Changing an antibody Fv against a Capnocytophaga immunity protein, edit by edit

The target is a TriTu family immunity protein from the bacterium Capnocytophaga, and the sequence shown may be one domain of it. The binder is an antibody Fv made of a heavy variable chain (HC) and a light variable chain (LC). Every structure and every effect on binding described here is a computer prediction; none was measured. Residues are numbered sequentially along each chain shown.

Target sequence: MNTLSMIDVEPFIKEVLEKKIPEENIRSFGEHNQGIVVDFETETHLKRFTVWRDYLRCDYEALCIATDELSVYESEEFDNVEQLIGIFDRFYHNVSPSS

Starting design: VH: QVQLQQSDAELVKPGASVKISCKASGYTSTNNVIHWAKQKPEQGLEWIGYINLNNGETKYNEKFKGKATLTADKSSSTAYMQLNSLTSEDSAVYFCKRLGPSHWGQGTTLTVSS VL: DIQMTQSPASLSVSVGETVTITCRASENRLGRVAWYQQKQGKSPQLLVYATSKLADGVPSRFSGSGSGTQYSLKINSLQSEDFGSYYCQHRDFVEITFGGGTRLEIK

Predicted complex (target, then binder):
């Protein structure tokens, strides 16, 4: 971790995440006291990705559209922006649906 | 099937504390969030808060901060709710519920009587 | 912090009538609404989830609808077993909020 400051990189993180999600699938994209929150949808899931300002941690949550069941609710720490983007990419593409 | 089994009814005196349990059993998904709700006689359901059984993270309805404390034992898949400084206003049925449409506990009746 | 305003609080009706219960969310959020029936002394039982999907075993006389901030549960041709209390539940991922409830009584 060592030198990462969320204040310095937060605008870049917002820009990168926003570009990875088709605009029509973004339901909300905002800030909260503790970081960034993006709500979006895929064909099968409603998803929320949260990046915490103070802890270098992200949370990701997914609800299956068909069943309304929770498919994932997890937290992950990151040491740098590359790791964070990798976590998002995995979450965006690879969340297994509840059937 | 997922089942939620709550502890038995409690009769307690004002000023005491009580701890209600909610054990998850049966088929287990990745859904490890347990919600708690309060229902006074002839009144609606009131959300208290939730706990994540995997990591112990909690969130509370502001109305219940200081009144309710949520904890968990991951190894037994059991959530606990402690209610402090009991008054007659705390007399109610308390439900636990997993996040999902149809996963309710049977309810635990709390009676606070002087 | 979503609040759900459910109406009416109580309703006295006869068997065979059509009933509509409504819930209004304080915000238009990425949430989904469930409807529950609760009999005296029992846990709530699911009727509708994801706003309009009927739960398994629920009679087709029940239907849910809504979007944005307005949601409804409709009961066509009310039967004697339908009397009881009804609650909407809004959901914003892991956060939930209940409506105040509707007591449905025989006239």
């Amino acid at each position: 971790m060592n030198t990462l400051s969320m204040i310095d990189v937060e605008p870049f993180i917002k820009e990168v995440l926003e570009k990875k999600i088709p605009e029509e699938n973004i339901r909300s994209f905002g800030e909260h006291n503790q970081g960034i929150v993006v709500d979006f949808e895929t064909e099968t899931h409603l998803k929320r990705f949260t990046v915490w300002r103070d802890y270098l941690r992200c949370d990701y949550e997914a609800l299956c559209i068909a069943t309304d069941e929770l498919s994932v609710y997890e937290s992950e720490e990151f040491d740098n922006v590359e790791q964070l983007i990798g976590i998002f990419d995995r979450f965006y593409h690879n969340v297994s649906p509840s059937s | 099937q997922v089942q939620l089994q709550q502890s038995d009814a409690e009769l307690v005196k004002p000023g005491a504390s009580v701890k209600i349990s909610c054990k998850a059993s049966g088929y287990t998904s990745t859904n490890n969030v347990i919600h708690w709700a309060k229902q006074k006689p002839e009144q609606g359901l009131e959300w208290i808060g939730y706990i994540n059984l995997n990591n112990g993270e909690t969130k509370y309805n502001e109305k219940f901060k200081g009144k309710a404390t949520l904890t968990a034992d991951k190894s037994s898949s059991t959530a606990y709710m402690q209610l402090n400084s009991l008054t007659s206003e705390d007399s109610a049925v308390y439900f636990c519920k997993r996040l999902g449409p149809s996963h309710w506990g049977q309810g635990t009746t709390l009676t606070v009587s002087s | 912090d979503i609040q759900m305003t459910q109406s009416p609080a109580s309703l006295s009706v006869s068997v065979g009538e059509t009933v509509t219960i409504t819930c209004r969310a304080s915000e238009n959020r990425l949430g989904r609404v469930a409807w529950y029936q609760q009999k005296q002394g029992k846990s709530p039982q699911l009727l509708v989830y994801a706003t309009s999907k009927l739960a398994d075993g629920v009679p087709s006389r029940f239907s849910g609808s809504g979007s944005g901030t307005q949601y409804s549960l409709k009961i066509n041709s009310l039967q004697s077993e339908d009397f009881g209390s009804y609650y909407c539940q809004h959901r914003d991922f892991v956060e939930i909020t209940f409506g105040g409830g509707t007591r449905l009584e025989i006239k």

Where does the antibody sit? Its modelled site combines target strands, including Arg27, Asp39, Leu46 to Arg48, Glu61 to Leu63 and Ser71 to Glu74, with a loop running from Ile65 to Leu70. The surface is mixed: greasy patches at Leu46, Leu63 and Leu70, an aromatic ring at Tyr73, and charges of both signs. In the starting design, LC Phe93 lies over Leu46, Arg48 and Leu63, LC Arg32 pairs with Asp68, and HC Val33 and HC Asn52 rest against Tyr73. This design is the first incumbent.

1. What happens with HC N52F + HC P101R + LC D92E? In the incumbent, HC Asn52 touches Tyr73 and HC Pro101 touches Asp68, while LC Asp92 pairs with Arg48 but lies near the like-charged Asp39. The edited design scores above the incumbent and replaces it. Phe52 now reaches Leu70 as well as Tyr73, Arg101 hydrogen-bonds to the backbone of Thr67, and Glu92 keeps the Arg48 salt bridge. HC Arg98 also gains a salt bridge with Glu69. The added greasy and charged contacts probably help, but the three edits cannot be credited separately.

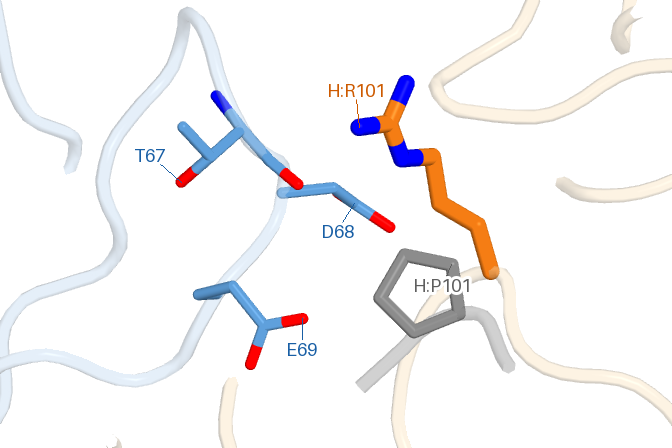
Close-up of HC P101R near target residues Thr67, Asp68 and Glu69, with the old side chain gray, the new one orange and the target blue. The close-ups each come from a single predicted structure, whose polar contacts are dashed; the description keeps to bonds found in a majority of the models.

2. Can the charged residues be traded for HC R98K + HC R101T + LC E92L? Arg98 pairs with Glu69, Arg101 bonds to the Thr67 backbone and lies against Asp68, and Glu92 pairs with Arg48. The design is a far poorer predicted binder, so the incumbent stays. Its modelled placement is too uncertain for new contacts to be read. Leucine cannot form Glu92's salt bridge, which may contribute, but the edits were made together and the blame cannot be divided.

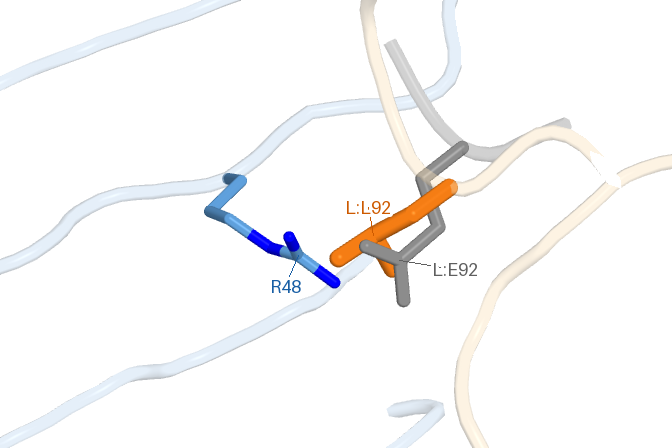
Close-up of LC E92L, laid onto the earlier design's pose, near target residue Arg48.

3. How does the design respond to HC F52L + LC Y49F + LC A50F? HC Phe52 covers Leu70 and Tyr73, LC Tyr49 rests on Asp68, and LC Ala50 only grazes Asp68. Predicted binding is much weaker, and the incumbent is kept. No reliable new contacts emerge. Leucine lacks the aromatic ring that Phe52 offers Tyr73, and the second phenylalanine adds bulk beside an acid, but which change matters most is unresolved.

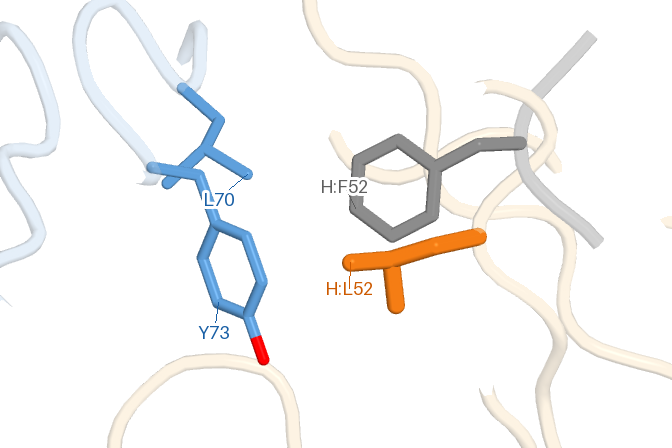
Close-up of HC F52L near target residues Leu70 and Tyr73.

4. What if LC Y49T is made alone? Tyr49 is a framework residue whose ring lies against Asp68. This single edit is predicted to be very harmful, and the incumbent remains. The model does not settle on a pose, so threonine's own contacts are unknown. A likely reason is size: threonine is much smaller than tyrosine and has no ring to fill the same space.

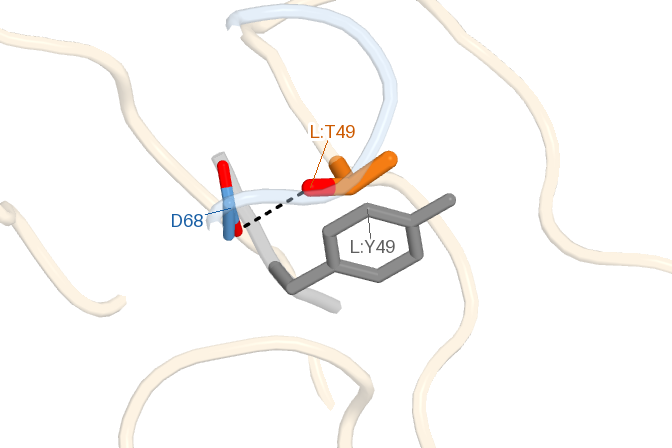
Close-up of LC Y49T near target residue Asp68.

5. Does HC G100A + LC L30Y + LC R32V suit the site? HC Gly100 lies close to Asp68 with little contact. LC Leu30 covers Arg27, Asp39 and Leu46, while LC Arg32 touches Leu46 and Leu63 and pairs with Asp68. The design scores far below the incumbent and is set aside. Its contacts cannot be trusted. Valine cannot replace arginine's charge opposite Asp68, a plausible cost, though the group of edits hides each one's share.

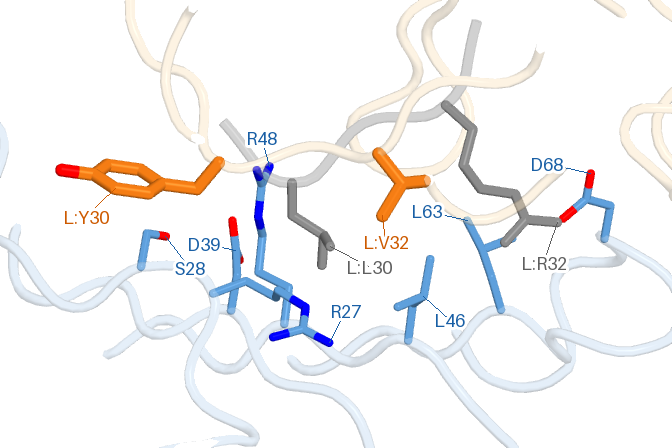
Close-up of LC L30Y and LC R32V near target residues Arg27, Ser28, Asp39, Leu46, Arg48, Leu63 and Asp68.

6. And HC G100A by itself? Gly100 sits in the third heavy-chain loop, near Asp68 but scarcely in contact. Even this one small edit is predicted to weaken binding severely, so the glycine stays. The placement is again unclear. The added methyl group may crowd a tight spot or restrict the loop. This result also means that the previous design's fall need not be due to its light-chain edits.

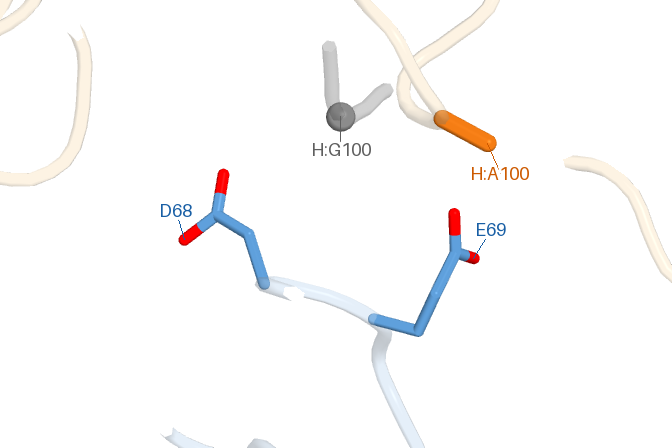
Close-up of HC G100A, laid onto the earlier design's pose, near target residues Asp68 and Glu69.

7. Is lysine as good as arginine in HC R101K? Arg101 hydrogen-bonds to the backbone of Thr67 and lies against Asp68. The edit is predicted to be harmless: the design ranks about level with the incumbent, which is retained. Lys101 makes only slight contact with Thr67 and Asp68. Both side chains are long and positively charged, which suits the acidic neighbor and may explain why so little changes.

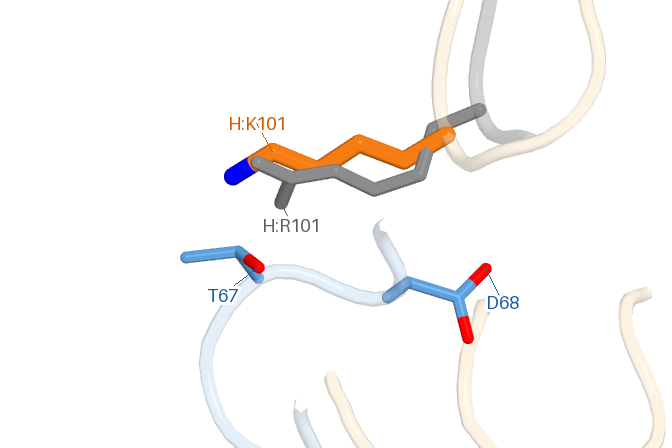
Close-up of HC R101K near target residues Thr67 and Asp68.

8. What does HC F52W + LC L30P + LC R91T do? HC Phe52 covers Leu70 and Tyr73, LC Leu30 reaches Arg27, Asp39 and Leu46, and LC Arg91 pairs with Asp68 and also bonds to its backbone. The result is a far poorer predicted binder, and the incumbent holds. The new contacts are not readable. Threonine loses arginine's charge beside Asp68, which could hurt, but the larger tryptophan and the rigid proline are equally open to suspicion.

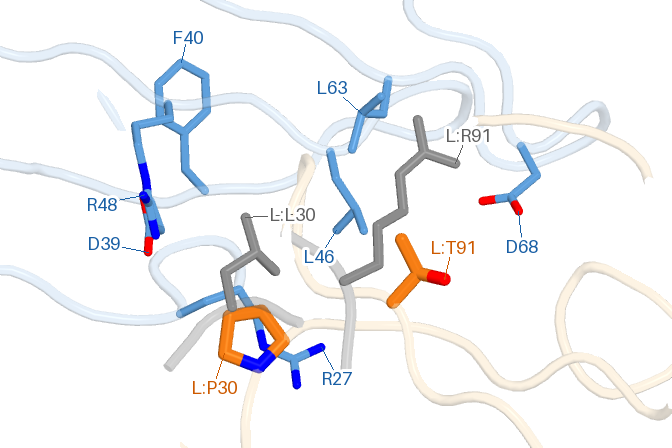
Close-up of LC L30P and LC R91T near target residues Arg27, Asp39, Phe40, Leu46, Arg48, Leu63 and Asp68.

9. Could HC G100P work at the glycine position? Gly100 still lies beside Asp68 with almost no contact of its own. Predicted binding is far weaker with proline, and the incumbent is unchanged. No dependable pose is available. Proline is both bulkier and stiffer than glycine; like the alanine result, this suggests that the loop needs glycine's small size or freedom here.

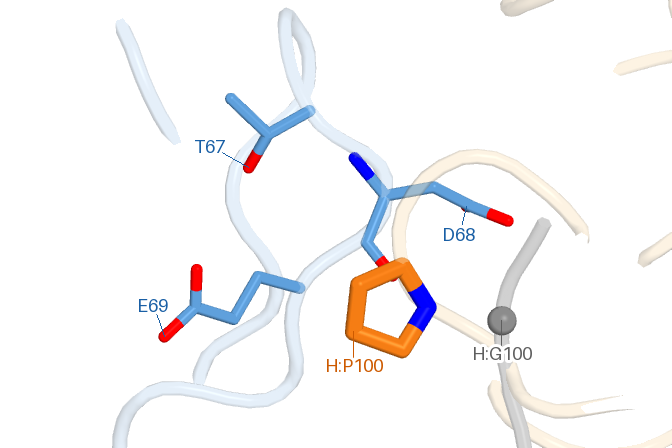
Close-up of HC G100P near target residues Thr67, Asp68 and Glu69.

10. What follows from LC V94T, a swap between side chains of similar size? Val94 rests on Leu70 and Tyr73. The design scores below the incumbent and is not adopted. Thr94 only brushes Leu70, and the Tyr73 contact goes. Elsewhere, LC Arg32 switches its salt bridge from Asp68 to Glu41, and LC Lys53 loses its bond to the Ile65 backbone. Threonine's polar hydroxyl probably suits this greasy patch less well than valine.

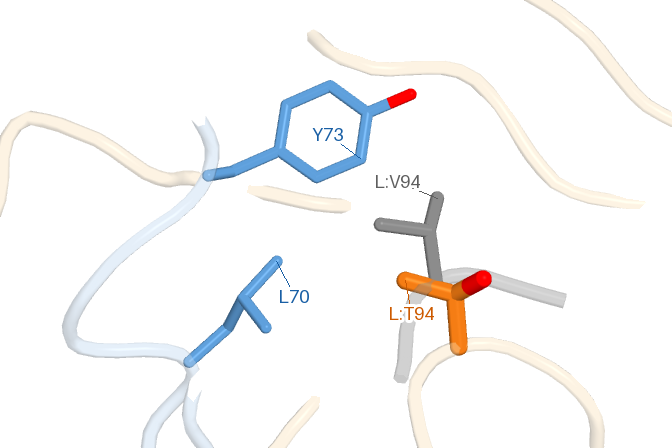
Close-up of LC V94T near target residues Leu70 and Tyr73.

11. Does LC R29S ease an apparent charge clash? Arg29 lies near the target's Arg48, and the two positive charges should repel. Yet the edit is predicted to be very harmful, and the incumbent survives. The modelled pose is too unsure to show what Ser29 does. The contacts do not explain this result; they show only that removing a seemingly unfavorable charge is no guarantee of a gain.

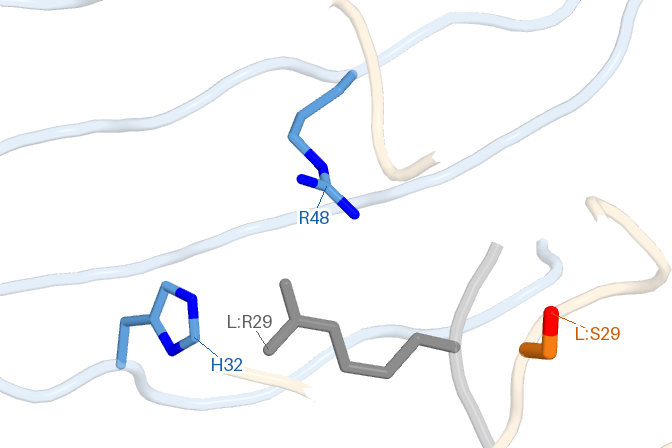
Close-up of LC R29S, laid onto the earlier design's pose, near target residues His32 and Arg48.

12. How much rests on HC Glu57, tested by HC E57A? In the incumbent, Glu57 hydrogen-bonds to Tyr73. Removing it is predicted to weaken binding by a large margin, so glutamate is kept. Nothing firm can be said about the contacts around Ala57. Alanine's side chain cannot hydrogen-bond, so the loss of that link to Tyr73 is a reasonable partial explanation.

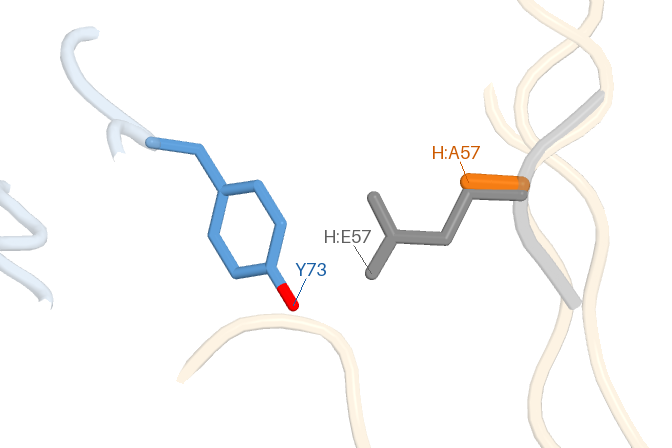
Close-up of HC E57A near target residue Tyr73, laid onto the earlier design's pose.

13. What does HC N31Y bring to the first heavy-chain loop? Asn31 touches only Leu70. The edited design is a better predicted binder and becomes the incumbent. Tyr31 spreads over Leu70, Ser71, Val72 and Tyr73, bonds to the backbone of Tyr73, and hydrogen-bonds to Glu74. Tyrosine joins a broad ring to a polar hydroxyl, which likely suits a strand edge offering both greasy and polar partners.

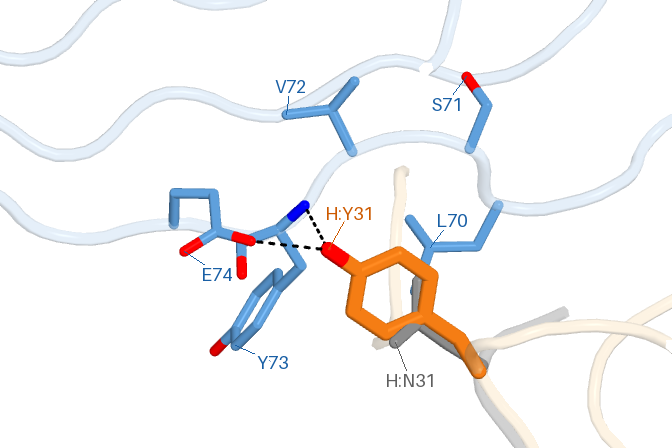
Close-up of HC N31Y near target residues Leu70, Ser71, Val72, Tyr73 and Glu74.

14. Would another positive charge, LC I96R, help near Asp68? Ile96 has no steady contact with the target. The design scores below the incumbent, which keeps its place. Arg96 does pair with Asp68, but LC Arg32 loses its own salt bridge there and its contact with Leu63, and LC Arg91 loses its bond to the Asp68 backbone. The newcomer seems to compete for an acid already served by other arginines.

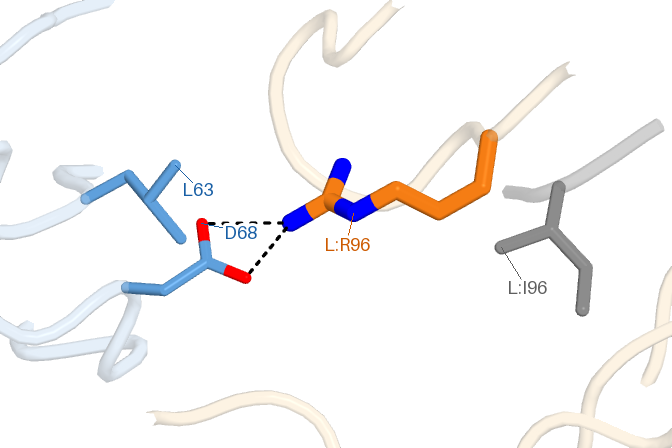
Close-up of LC I96R near target residues Leu63 and Asp68.

15. Can a polar side chain stand in at HC L99Q? Leu99 rests on Leu70. Predicted binding is weaker, and leucine is retained. Gln99 merely grazes Glu69, while LC Arg32 leaves Asp68 and Leu63 and pairs with Glu41 instead. Exchanging a greasy side chain for a polar one next to Leu70 probably costs favorable burial.

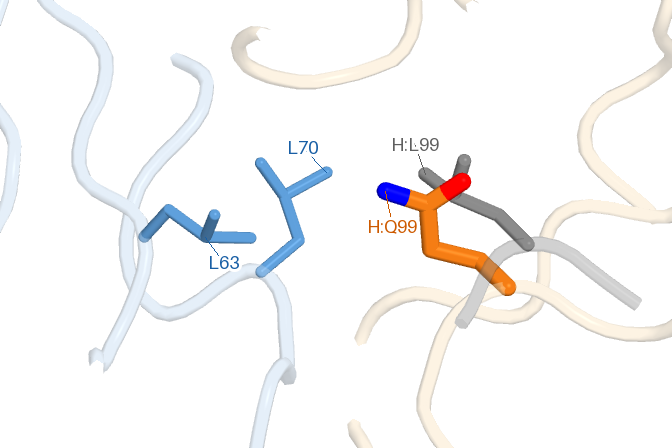
Close-up of HC L99Q near target residues Leu63 and Leu70.

16. What does LC R91T do on its own? Arg91 pairs with Asp68 and also bonds to its backbone. The edit is predicted to be harmful, and the incumbent stands. Thr91 barely meets Leu63, and LC Arg32 again moves from Asp68 to Glu41. Threonine has no charge to offer Asp68, the likeliest reason. The drop is smaller than when this edit came with HC F52W and LC L30P, so those probably added harm.

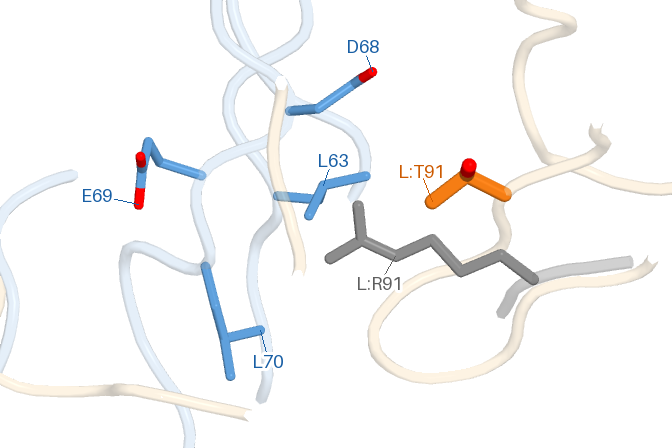
Close-up of LC R91T near target residues Leu63, Asp68, Glu69 and Leu70.

17. Finally, how does HC Y50F + HC R98L + LC E92D fare? HC Tyr50 slightly touches Tyr73, HC Arg98 pairs with Glu69, and LC Glu92 pairs with Arg48. This is a poorer predicted binder than the incumbent. Asp92 keeps the Arg48 salt bridge, but Phe50 and Leu98 hold no steady contact. Losing the charge pair with Glu69 is a plausible cause, though the edits were not separated.

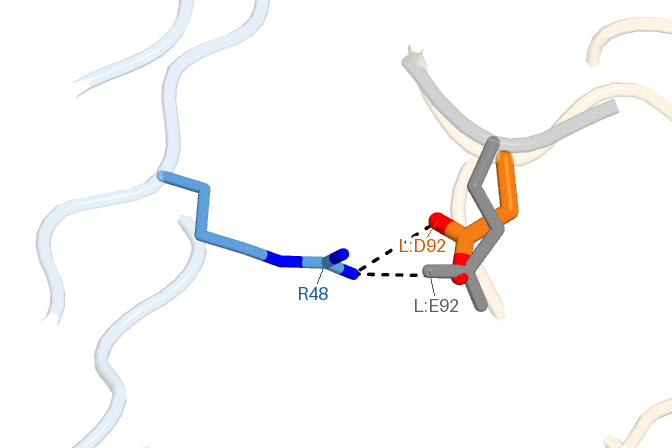
Close-up of LC E92D near target residue Arg48.

Which design ends on top? It is the one carrying HC N31Y + HC N52F + HC P101R + LC D92E, predicted to bind far better than the starting design. Its modelled interface is held with moderate confidence.

Final design: VH: QVQLQQSDAELVKPGASVKISCKASGYTSTYNVIHWAKQKPEQGLEWIGYIFLNNGETKYNEKFKGKATLTADKSSSTAYMQLNSLTSEDSAVYFCKRLGRSHWGQGTTLTVSS VL: DIQMTQSPASLSVSVGETVTITCRASENRLGRVAWYQQKQGKSPQLLVYATSKLADGVPSRFSGSGSGTQYSLKINSLQSEDFGSYYCQHREFVEITFGGGTRLEIK

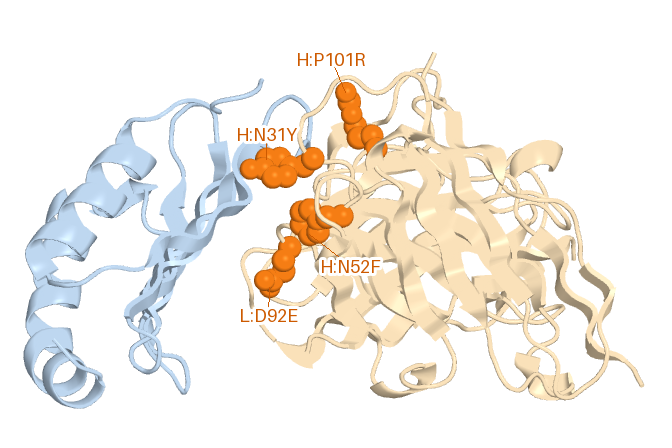
The whole final complex, with the target pale blue, the binder pale orange and the side chains that differ from the start shown as orange spheres.

What does this target want from a binder? Around Leu70 and Tyr73, the predictions favor broad or greasy side chains: tyrosine at HC 31, leucine at HC 99 and valine at LC 94. Phenylalanine at HC 52 fits the same pattern, though it was only ever changed alongside other residues. Glutamate at HC 57 also appears valuable beside Tyr73.

Around Asp68, they favor positive charge from arginine at LC 91, with either arginine or lysine at HC 101. Arginine at LC 32 probably belongs here too, but was never tested alone. Tyrosine is favored over threonine at LC 49. An acid at LC 92 can pair with Arg48, and arginine at HC 98 with Glu69, though neither effect was isolated. LC Phe93 covers the widest greasy patch and was never varied.

What is best avoided? Anything larger than glycine at HC 100, polar replacements at HC 99 or LC 94, and an extra arginine at LC 96. LC Arg29 is best left alone, even though its contacts do not say why.